The target is a DUF3006 domain-containing protein from Gemmatimonadota: MNRTWTVDSIEEGIASVQDEEGRMTHVPAWLLPDGTREGDVVAVDRKESRGSVTLRLRIDRAATRAALDSSRQQLARLKGGDGGGDIEL

The starting nanobody, numbered sequentially along its chain: QVQLQESGGGLVQAGGSLRLSCAASGTISNLNFYGWYRQAPGKEREFVATIDWTGLANYADSVKGRFTISRDNAKNTVYLQMNSLKPEDTAVYYCAVIPLLSLLSRGSSAYWGQGTQVTVSS

The two are predicted to dock like this:
């Protein structure tokens, strides 16, 4: 099972992360790779075998950069609605 | 939900300066962009500037070198310093907060302020 977490904040040994469905959860900061910063996309690979679970967590710097680049292009084209509303590209 | 309030607009002579402020209130993700957009009468709203949570800014070509966007995360406030103003800069200026994940999740919403009028006389 492969998931991604976007790191929202890291404070006092606890990281707040958001999953692909927009749900927030908290994990111990020691679970994350060294060098993880707010805004990083972390790839989470989970394997289960015989009642044990192995997790591999990796900072995905290419995904992080791609998300930021795409976002800046979308923001430059954002038009808005009548005093607010959905993002339209 | 996030509420935004712009201030600092007004009437200024060409070549003058104004500083716009926009205060955000409510619950908002730290991973966001603040933006300034403007709309002149009879025209579509257009991009002016954005700034991400690390302070990295992006500008429309028409304002580069004259406008500076900045943010104060402790006050949940974004600013637009507008120098060397031209009559073409006359518009209602809107601030926006756009969470990163709203941009990655199609159909999510940006949050907009009510706008502040900037009028540059010749």
């Amino acid at each position: 099972m492969n998931r991604t977490w976007t790191v929202d904040s890291i404070e006092e040994g606890i990281a707040s992360v958001q999953d692909e469905e927009g749900r927030m959860t908290h994990v111990p900061a020691w679970l994350l790779p060294d060098g993880t910063r707010e805004g990083d996309v972390v790839a989470v690979d989970r394997k289960e075998s015989r009642g044990s679970v192995t997790l591999r967590l990796r900072i995905d710097r290419a995904a992080t950069r791609a998300a930021l680049d795409s976002s800046r292009q979308q923001l430059a084209r954002l038009k808005g609605g009548d005093g607010g509303g959905d993002i339209e590209l | 939900q996030v509420q935004l309030q712009e201030s600092g607009g007004g009437l200024v002579q060409a070549g003058g300066s104004l500083r716009l402020s926009c205060a955000a209130s409510g619950t908002i993700s730290n991973l966001n962009f603040y933006g300034w957009y403007r709309q002149a009468p009879g025209k579509e709203r257009e991009f002016v500037a954005t700034i991400d949570w690390t302070g990295l800014a992006n500008y429309a070509d028409s304002v580069k070198g004259r406008f500076t966007i900045s943010r104060d995360n402790a006050k949940n406030t974004v600013y637009l310093q507008m120098n060397s103003l031209k009559p073409e800069d006359t518009a209602v200026y809107y601030c926006a907060v756009i969470p990163l994940l709203s941009l990655l999740s199609r159909g999510s919403s940006a949050y907009w302020g009510q706008g502040t009028q900037v009028t540059v006389s010749s």

All structures and binding effects described here were predicted by computation, and none was measured.

## Step 1: Positions 33, 57 and 58

F33I+A57T+N58S was expected to hurt, so the starting design remained the incumbent, the best design so far. In CDR1, Phe33 had rested against the target's helical Ser71 and Leu75, while Ala57 and Asn58 in CDR2 contributed little contact. The variant could not be placed reliably. Losing the broad aromatic ring was a plausible cause, though not isolated.

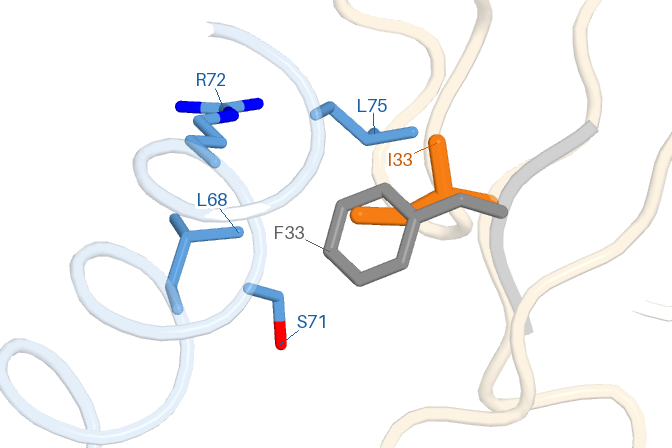
F33I near target Leu68, Ser71, Arg72 and Leu75, with the old side chain gray, the new one orange and target residues blue. Only one of the repeated predictions is pictured each time, with dashes for its possible hydrogen bonds; only those that persist from model to model count as bonds in the text.

## Step 2: Positions 53 and 104

W53Y+L104R was expected to be a stronger binder and became the incumbent. Tyr53 in CDR2 kept tryptophan's contact with target Leu68. In CDR3, Leu104 had lain against target Ala67, whereas the long, polar Arg104 hydrogen-bonded to target Thr6. Binder Phe33 also gained target Leu68 and Arg72, although Ser29 lost its bond to target Asp8. Neither edit could be credited alone.

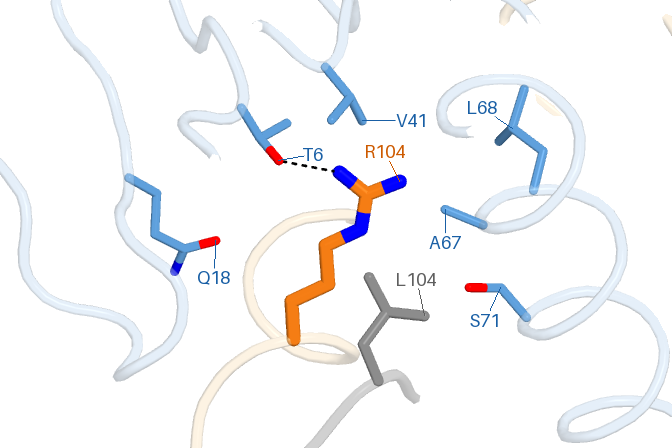
L104R with target Thr6, Ala67 and Ser71.

## Step 3: Positions 101 and 108

L101A+S108G, both in CDR3, was expected to be a weaker binder and was dropped. Leu101 had covered target Thr6, Asp8, Gln18 and Met24, its backbone bonding to Gln18; alanine only grazed Gln18. Gly108 made a backbone hydrogen bond with target Ile87 that serine had lacked here, apparently too little compensation.

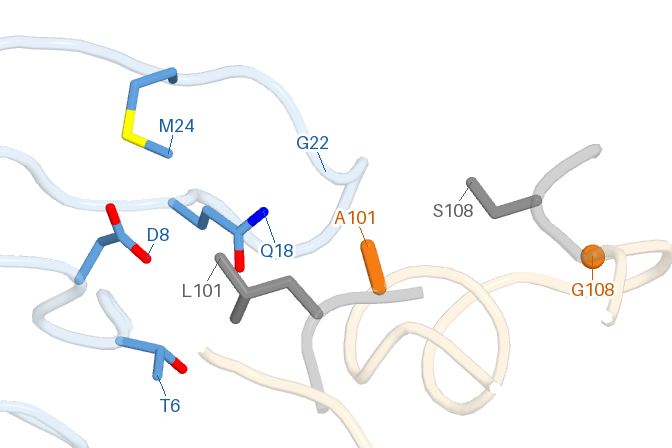
L101A+S108G with target Thr6, Asp8, Gln18 and Met24.

## Step 4: Positions 53, 104 and 105

Y53R+R104N+S105K was expected to hurt badly and was discarded. Tyr53 had met target Leu68, Arg104 had bonded to target Thr6, and Ser105 had brushed target Gln18 and Gly22. No dependable pose emerged. Replacing a ring beside leucine with a charge, or shortening residue 104, may have been responsible.

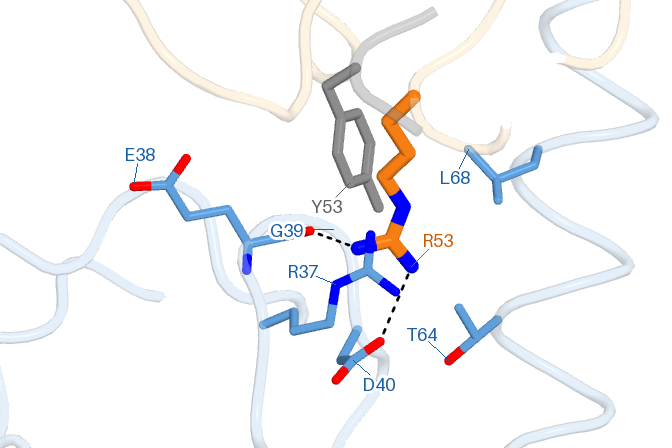
Y53R near target Glu38, Gly39 and Leu68.

## Step 5: Positions 33, 101 and 102

With F33E+L101F+S102L, a much weaker binder was expected, and the incumbent stayed. Phe33 had touched target Leu68, Ser71, Arg72 and Leu75, a partly greasy surface where burying a carboxylate would probably be costly. Phenylalanine might also have crowded Leu101's site by target Gln18; Ser102 had no stable partner. An uncertain pose left these explanations untested.

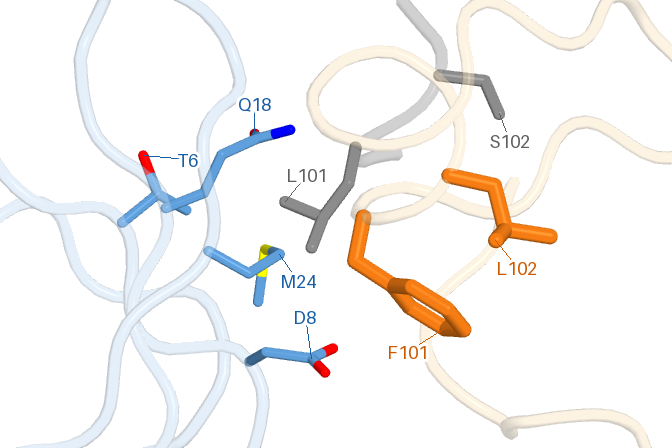
L101F+S102L laid onto the earlier design's pose, near target Asp8, Gln18 and Met24.

## Step 6: Positions 50, 100 and 109

T50P+L100Y+S109A was expected to hurt and was not kept. Pro50 touched target Leu75 as threonine had, Ala109 remained peripheral, and Tyr100 pressed against target Ala67 and Ser71, where leucine had made only light contact with the helix. However, binder Phe47, Asn58 and Leu103 lost target Ala76, Arg72 and Leu75, respectively. Despite gains elsewhere, the helix may have been seated less well.

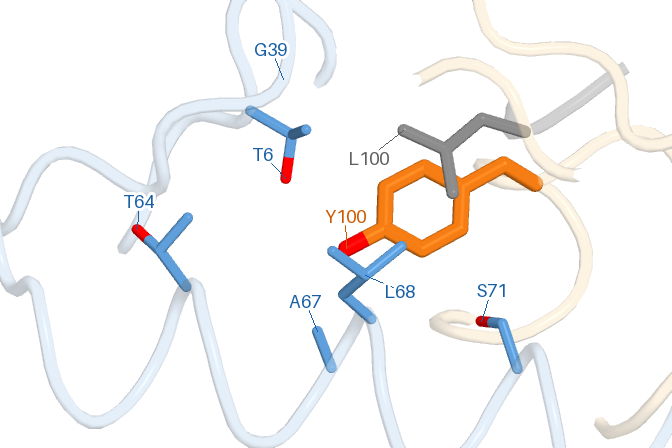
L100Y with target Ala67, Leu68 and Ser71.

## Step 7: Positions 98 and 105

The expectation for I98V+S105Y was a weaker binder, leaving the incumbent unchanged. Val98 retained isoleucine's contacts with target Leu75 and Ile87, and Tyr105 spread over target Gln18, Glu20 and Gly22, a patch serine had only skimmed. Meanwhile binder Leu101 lost its backbone bond to Gln18, and Phe33 lost target Arg72. The added bulk may have disturbed the loop.

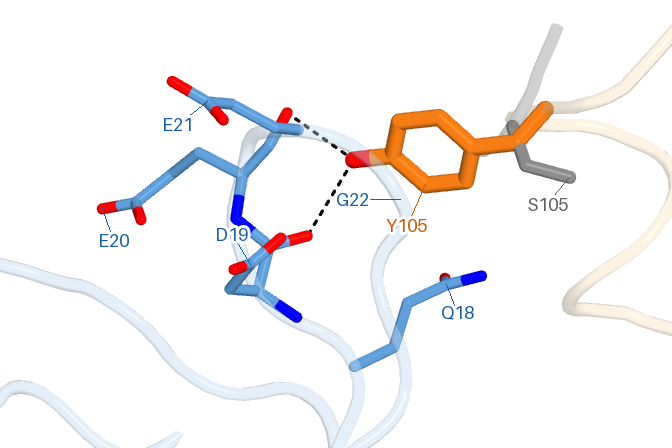
S105Y with target Gln18, Glu20 and Gly22.

## Step 8: Positions 33, 53 and 56

F33I+Y53W+L56R was expected to hurt severely and was rejected, with no trustworthy pose. Phe33 and Tyr53 had shared target Leu68, and Leu56 in CDR2 had leaned on target Arg72. Arginine at 56 could have been repelled there, and the ring at 33 was again missing.

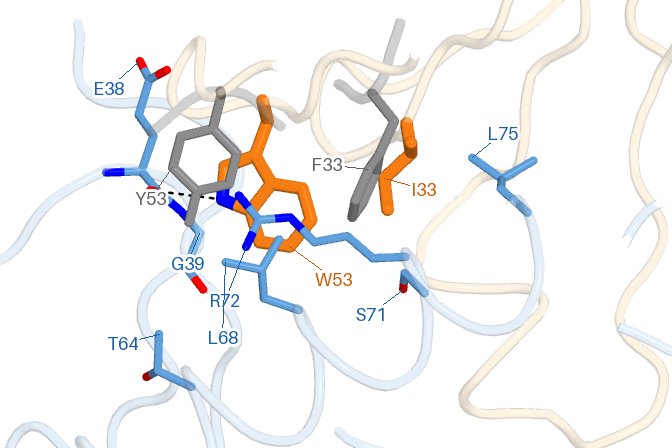
F33I+Y53W near target Leu68, Ser71, Arg72 and Leu75.

## Step 9: Positions 31, 53 and 101

L31T+Y53W+L101A was expected to help and became the incumbent. Leu31 in CDR1 had touched target Gly39; the smaller, polar Thr31 lay against target Asp8 and bonded to its backbone. Trp53 met target Glu38 and Gly39 instead of Leu68, perhaps using space vacated by leucine. Binder Ser29 regained Asp8, although Asp52 lost a salt bridge to target Arg72.

Ala101 gave up leucine's packing but, unlike in step 3, held the backbone bond to target Gln18. Its effect seemed to depend on the accompanying edits.

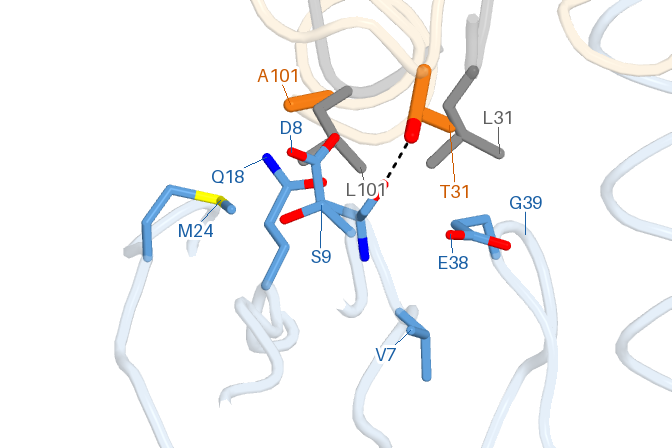
L101A+L31T with target Asp8, Gln18 and Gly39.

## Step 10: Positions 50 and 57

T50F+A57Y, both in CDR2, was expected to be a weaker binder and was set aside. Phe50 added target Arg72 to threonine's contact with Leu75, while Tyr57, like alanine, found no lasting partner. Target Glu38 exchanged binder Trp53 for Asn30. These contacts did not explain the decline.

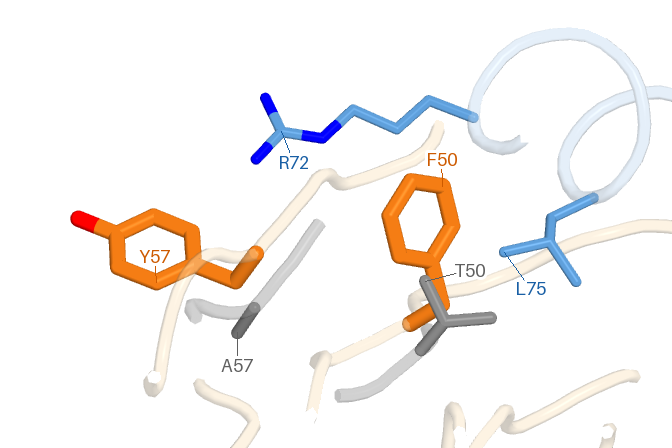
T50F+A57Y with target Arg72 and Leu75.

## Step 11: Positions 31 and 100

T31L+L100G was expected to hurt greatly, and the incumbent stood. No reliable pose was found. Leucine could not supply Thr31's hydroxyl at target Asp8, although earlier designs had tolerated it. Leu100 had only skimmed target Thr6, Val7, Gly39 and Ser71, but glycine may have left CDR3 too flexible.

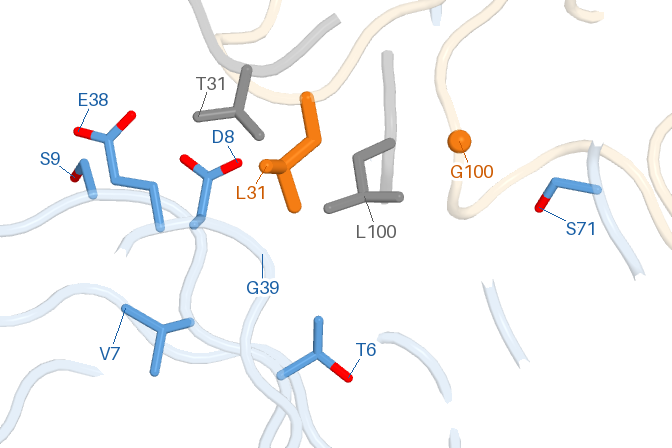
T31L+L100G near target Thr6, Asp8 and Gly39.

## Step 12: Positions 30, 58 and 110

From N30D+N58K+A110E, a far weaker binder was expected, so it was dropped. Its placement was uncertain, but each new charge looked awkward. Asn30 had sat near the target's acidic Glu11, Asn58 had bonded to its basic Arg72, and Ala110 had grazed its hydrophobic Leu78. Repulsion or charge burial could have contributed.

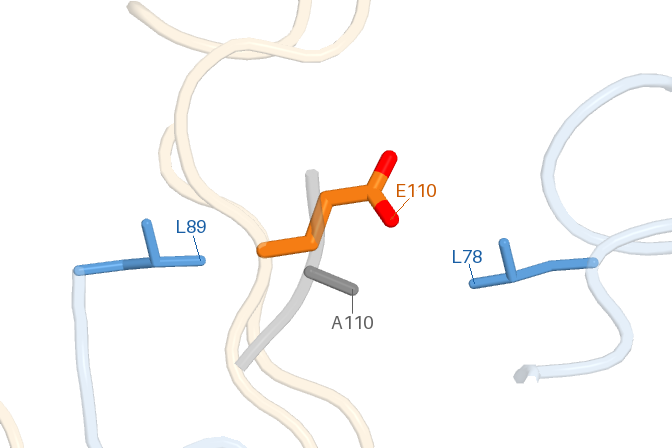
A110E laid onto the earlier design's pose, near target Leu78 and Leu89.

## Step 13: Positions 33, 100 and 104

F33I+L100I+R104G was expected to hurt heavily and was discarded without a credible pose. It removed Phe33's ring from target Ser71 and Leu75, reshaped the lightly engaged Leu100, and deleted the Arg104 side chain that had rested on target Thr6. Either lost contact could have mattered.

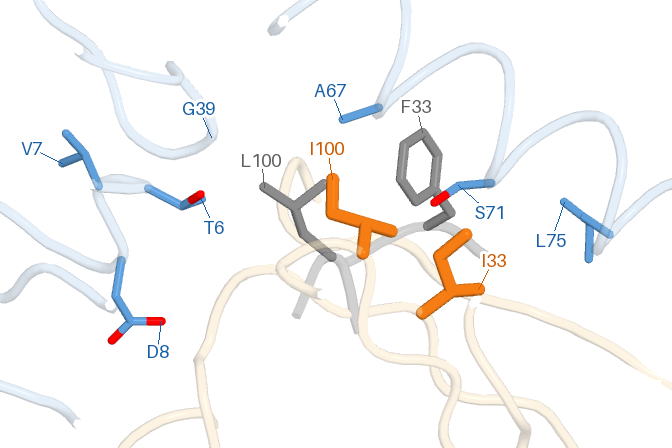
L100I+F33I near target Thr6, Ser71 and Leu75.

## Step 14: Positions 101, 108 and 110

A101N+S108G+A110V was expected to be a stronger binder and took over as the incumbent. Asn101 kept alanine's backbone bond to target Gln18 and added a hydrogen bond to Asp8, a natural partner for an amide. Where alanine had grazed target Leu78, the larger hydrophobic Val110 nestled against Leu78 and Ile87 and formed a backbone bond with Gly85. Gly108 skimmed that same target loop, which serine had not steadily reached. Binder Arg104 now bonded to target Ser71 and the Ala67 backbone. The benefit could not be divided among the edits.

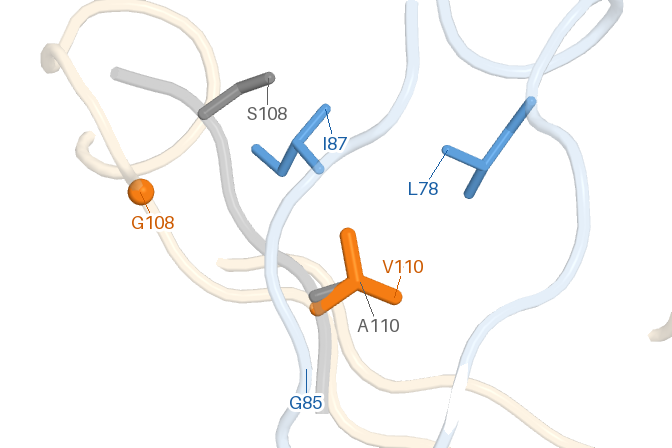
A110V+S108G with target Leu78, Gly85 and Ile87.

## Step 15: Positions 31, 102 and 104

T31V+S102H+R104F was expected to hurt substantially and was not kept. Val31 preserved threonine's packing on target Asp8 and Glu38 but lost its bonds to Asp8, and neighboring Asn30 lost its bonds to target Glu11 and Glu38. Phe104 rested on target Thr6 without arginine's bonds to the helix; residue 102 stayed marginal. Similar bulk apparently could not replace hydrogen bonding.

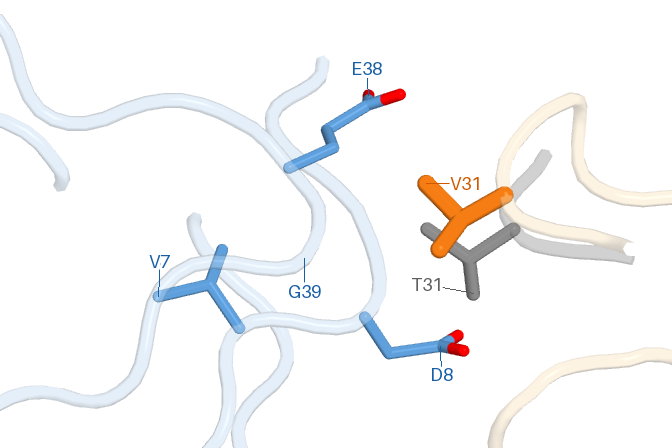
T31V with target Asp8, Glu38 and Gly39.

## Step 16: Positions 58, 101 and 102

N58K+N101T+S102A was expected to be a much weaker binder, and the incumbent held. The pose was unresolved. Lysine again replaced Asn58 beside target Arg72, suggesting repulsion, and threonine may have been too short to reproduce Asn101's bond to target Asp8. Ser102 had merely brushed target Ile87.

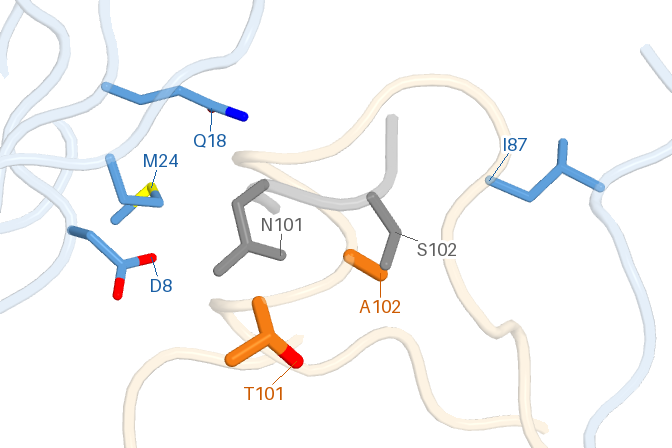
N101T+S102A laid onto the earlier design's pose, near target Asp8, Gln18 and Ile87.

## The resulting design

The best design came from step 14 and carried L31T+L101N+L104R+S108G+A110V relative to the start. It was expected to be a far stronger binder than the starting nanobody, with moderate confidence in its modelled interface.

Its sequence: QVQLQESGGGLVQAGGSLRLSCAASGTISNTNFYGWYRQAPGKEREFVATIDWTGLANYADSVKGRFTISRDNAKNTVYLQMNSLKPEDTAVYYCAVIPLNSLRSRGGSVYWGQGTQVTVSS

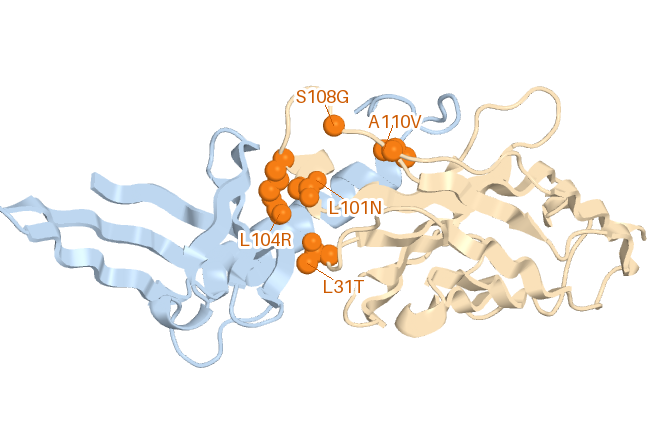
The whole final complex, with the target pale blue, the binder pale orange and side chains differing from the start as orange spheres.

## What this target wants

The predictions favored hydrophobic cover for the target's helix around Leu75 and Leu78, supplied by binder Phe33, Ile98, Leu103 and Val110, with framework Tyr37, Phe47 and Trp112. Every variant lacking Phe33 fared worse, though always alongside other edits. Position 53 suited an aromatic ring near target Leu68, and framework Glu44 paired with target Lys79.

At the target's acidic Asp8, Glu11 and Glu38, the predictions favored small, neutral hydrogen-bonding residues: binder Ser29, Asn30, Thr31 and Asn101. Position 104 suited arginine, which reached target Ala67 and Ser71.

They argued against positive charges at binder positions 56 and 58 beside target Arg72, negative charges at 30, 33 and 110, and extra aromatic bulk at 50, 100 or 105. Because every step combined edits, these preferences remained inferences.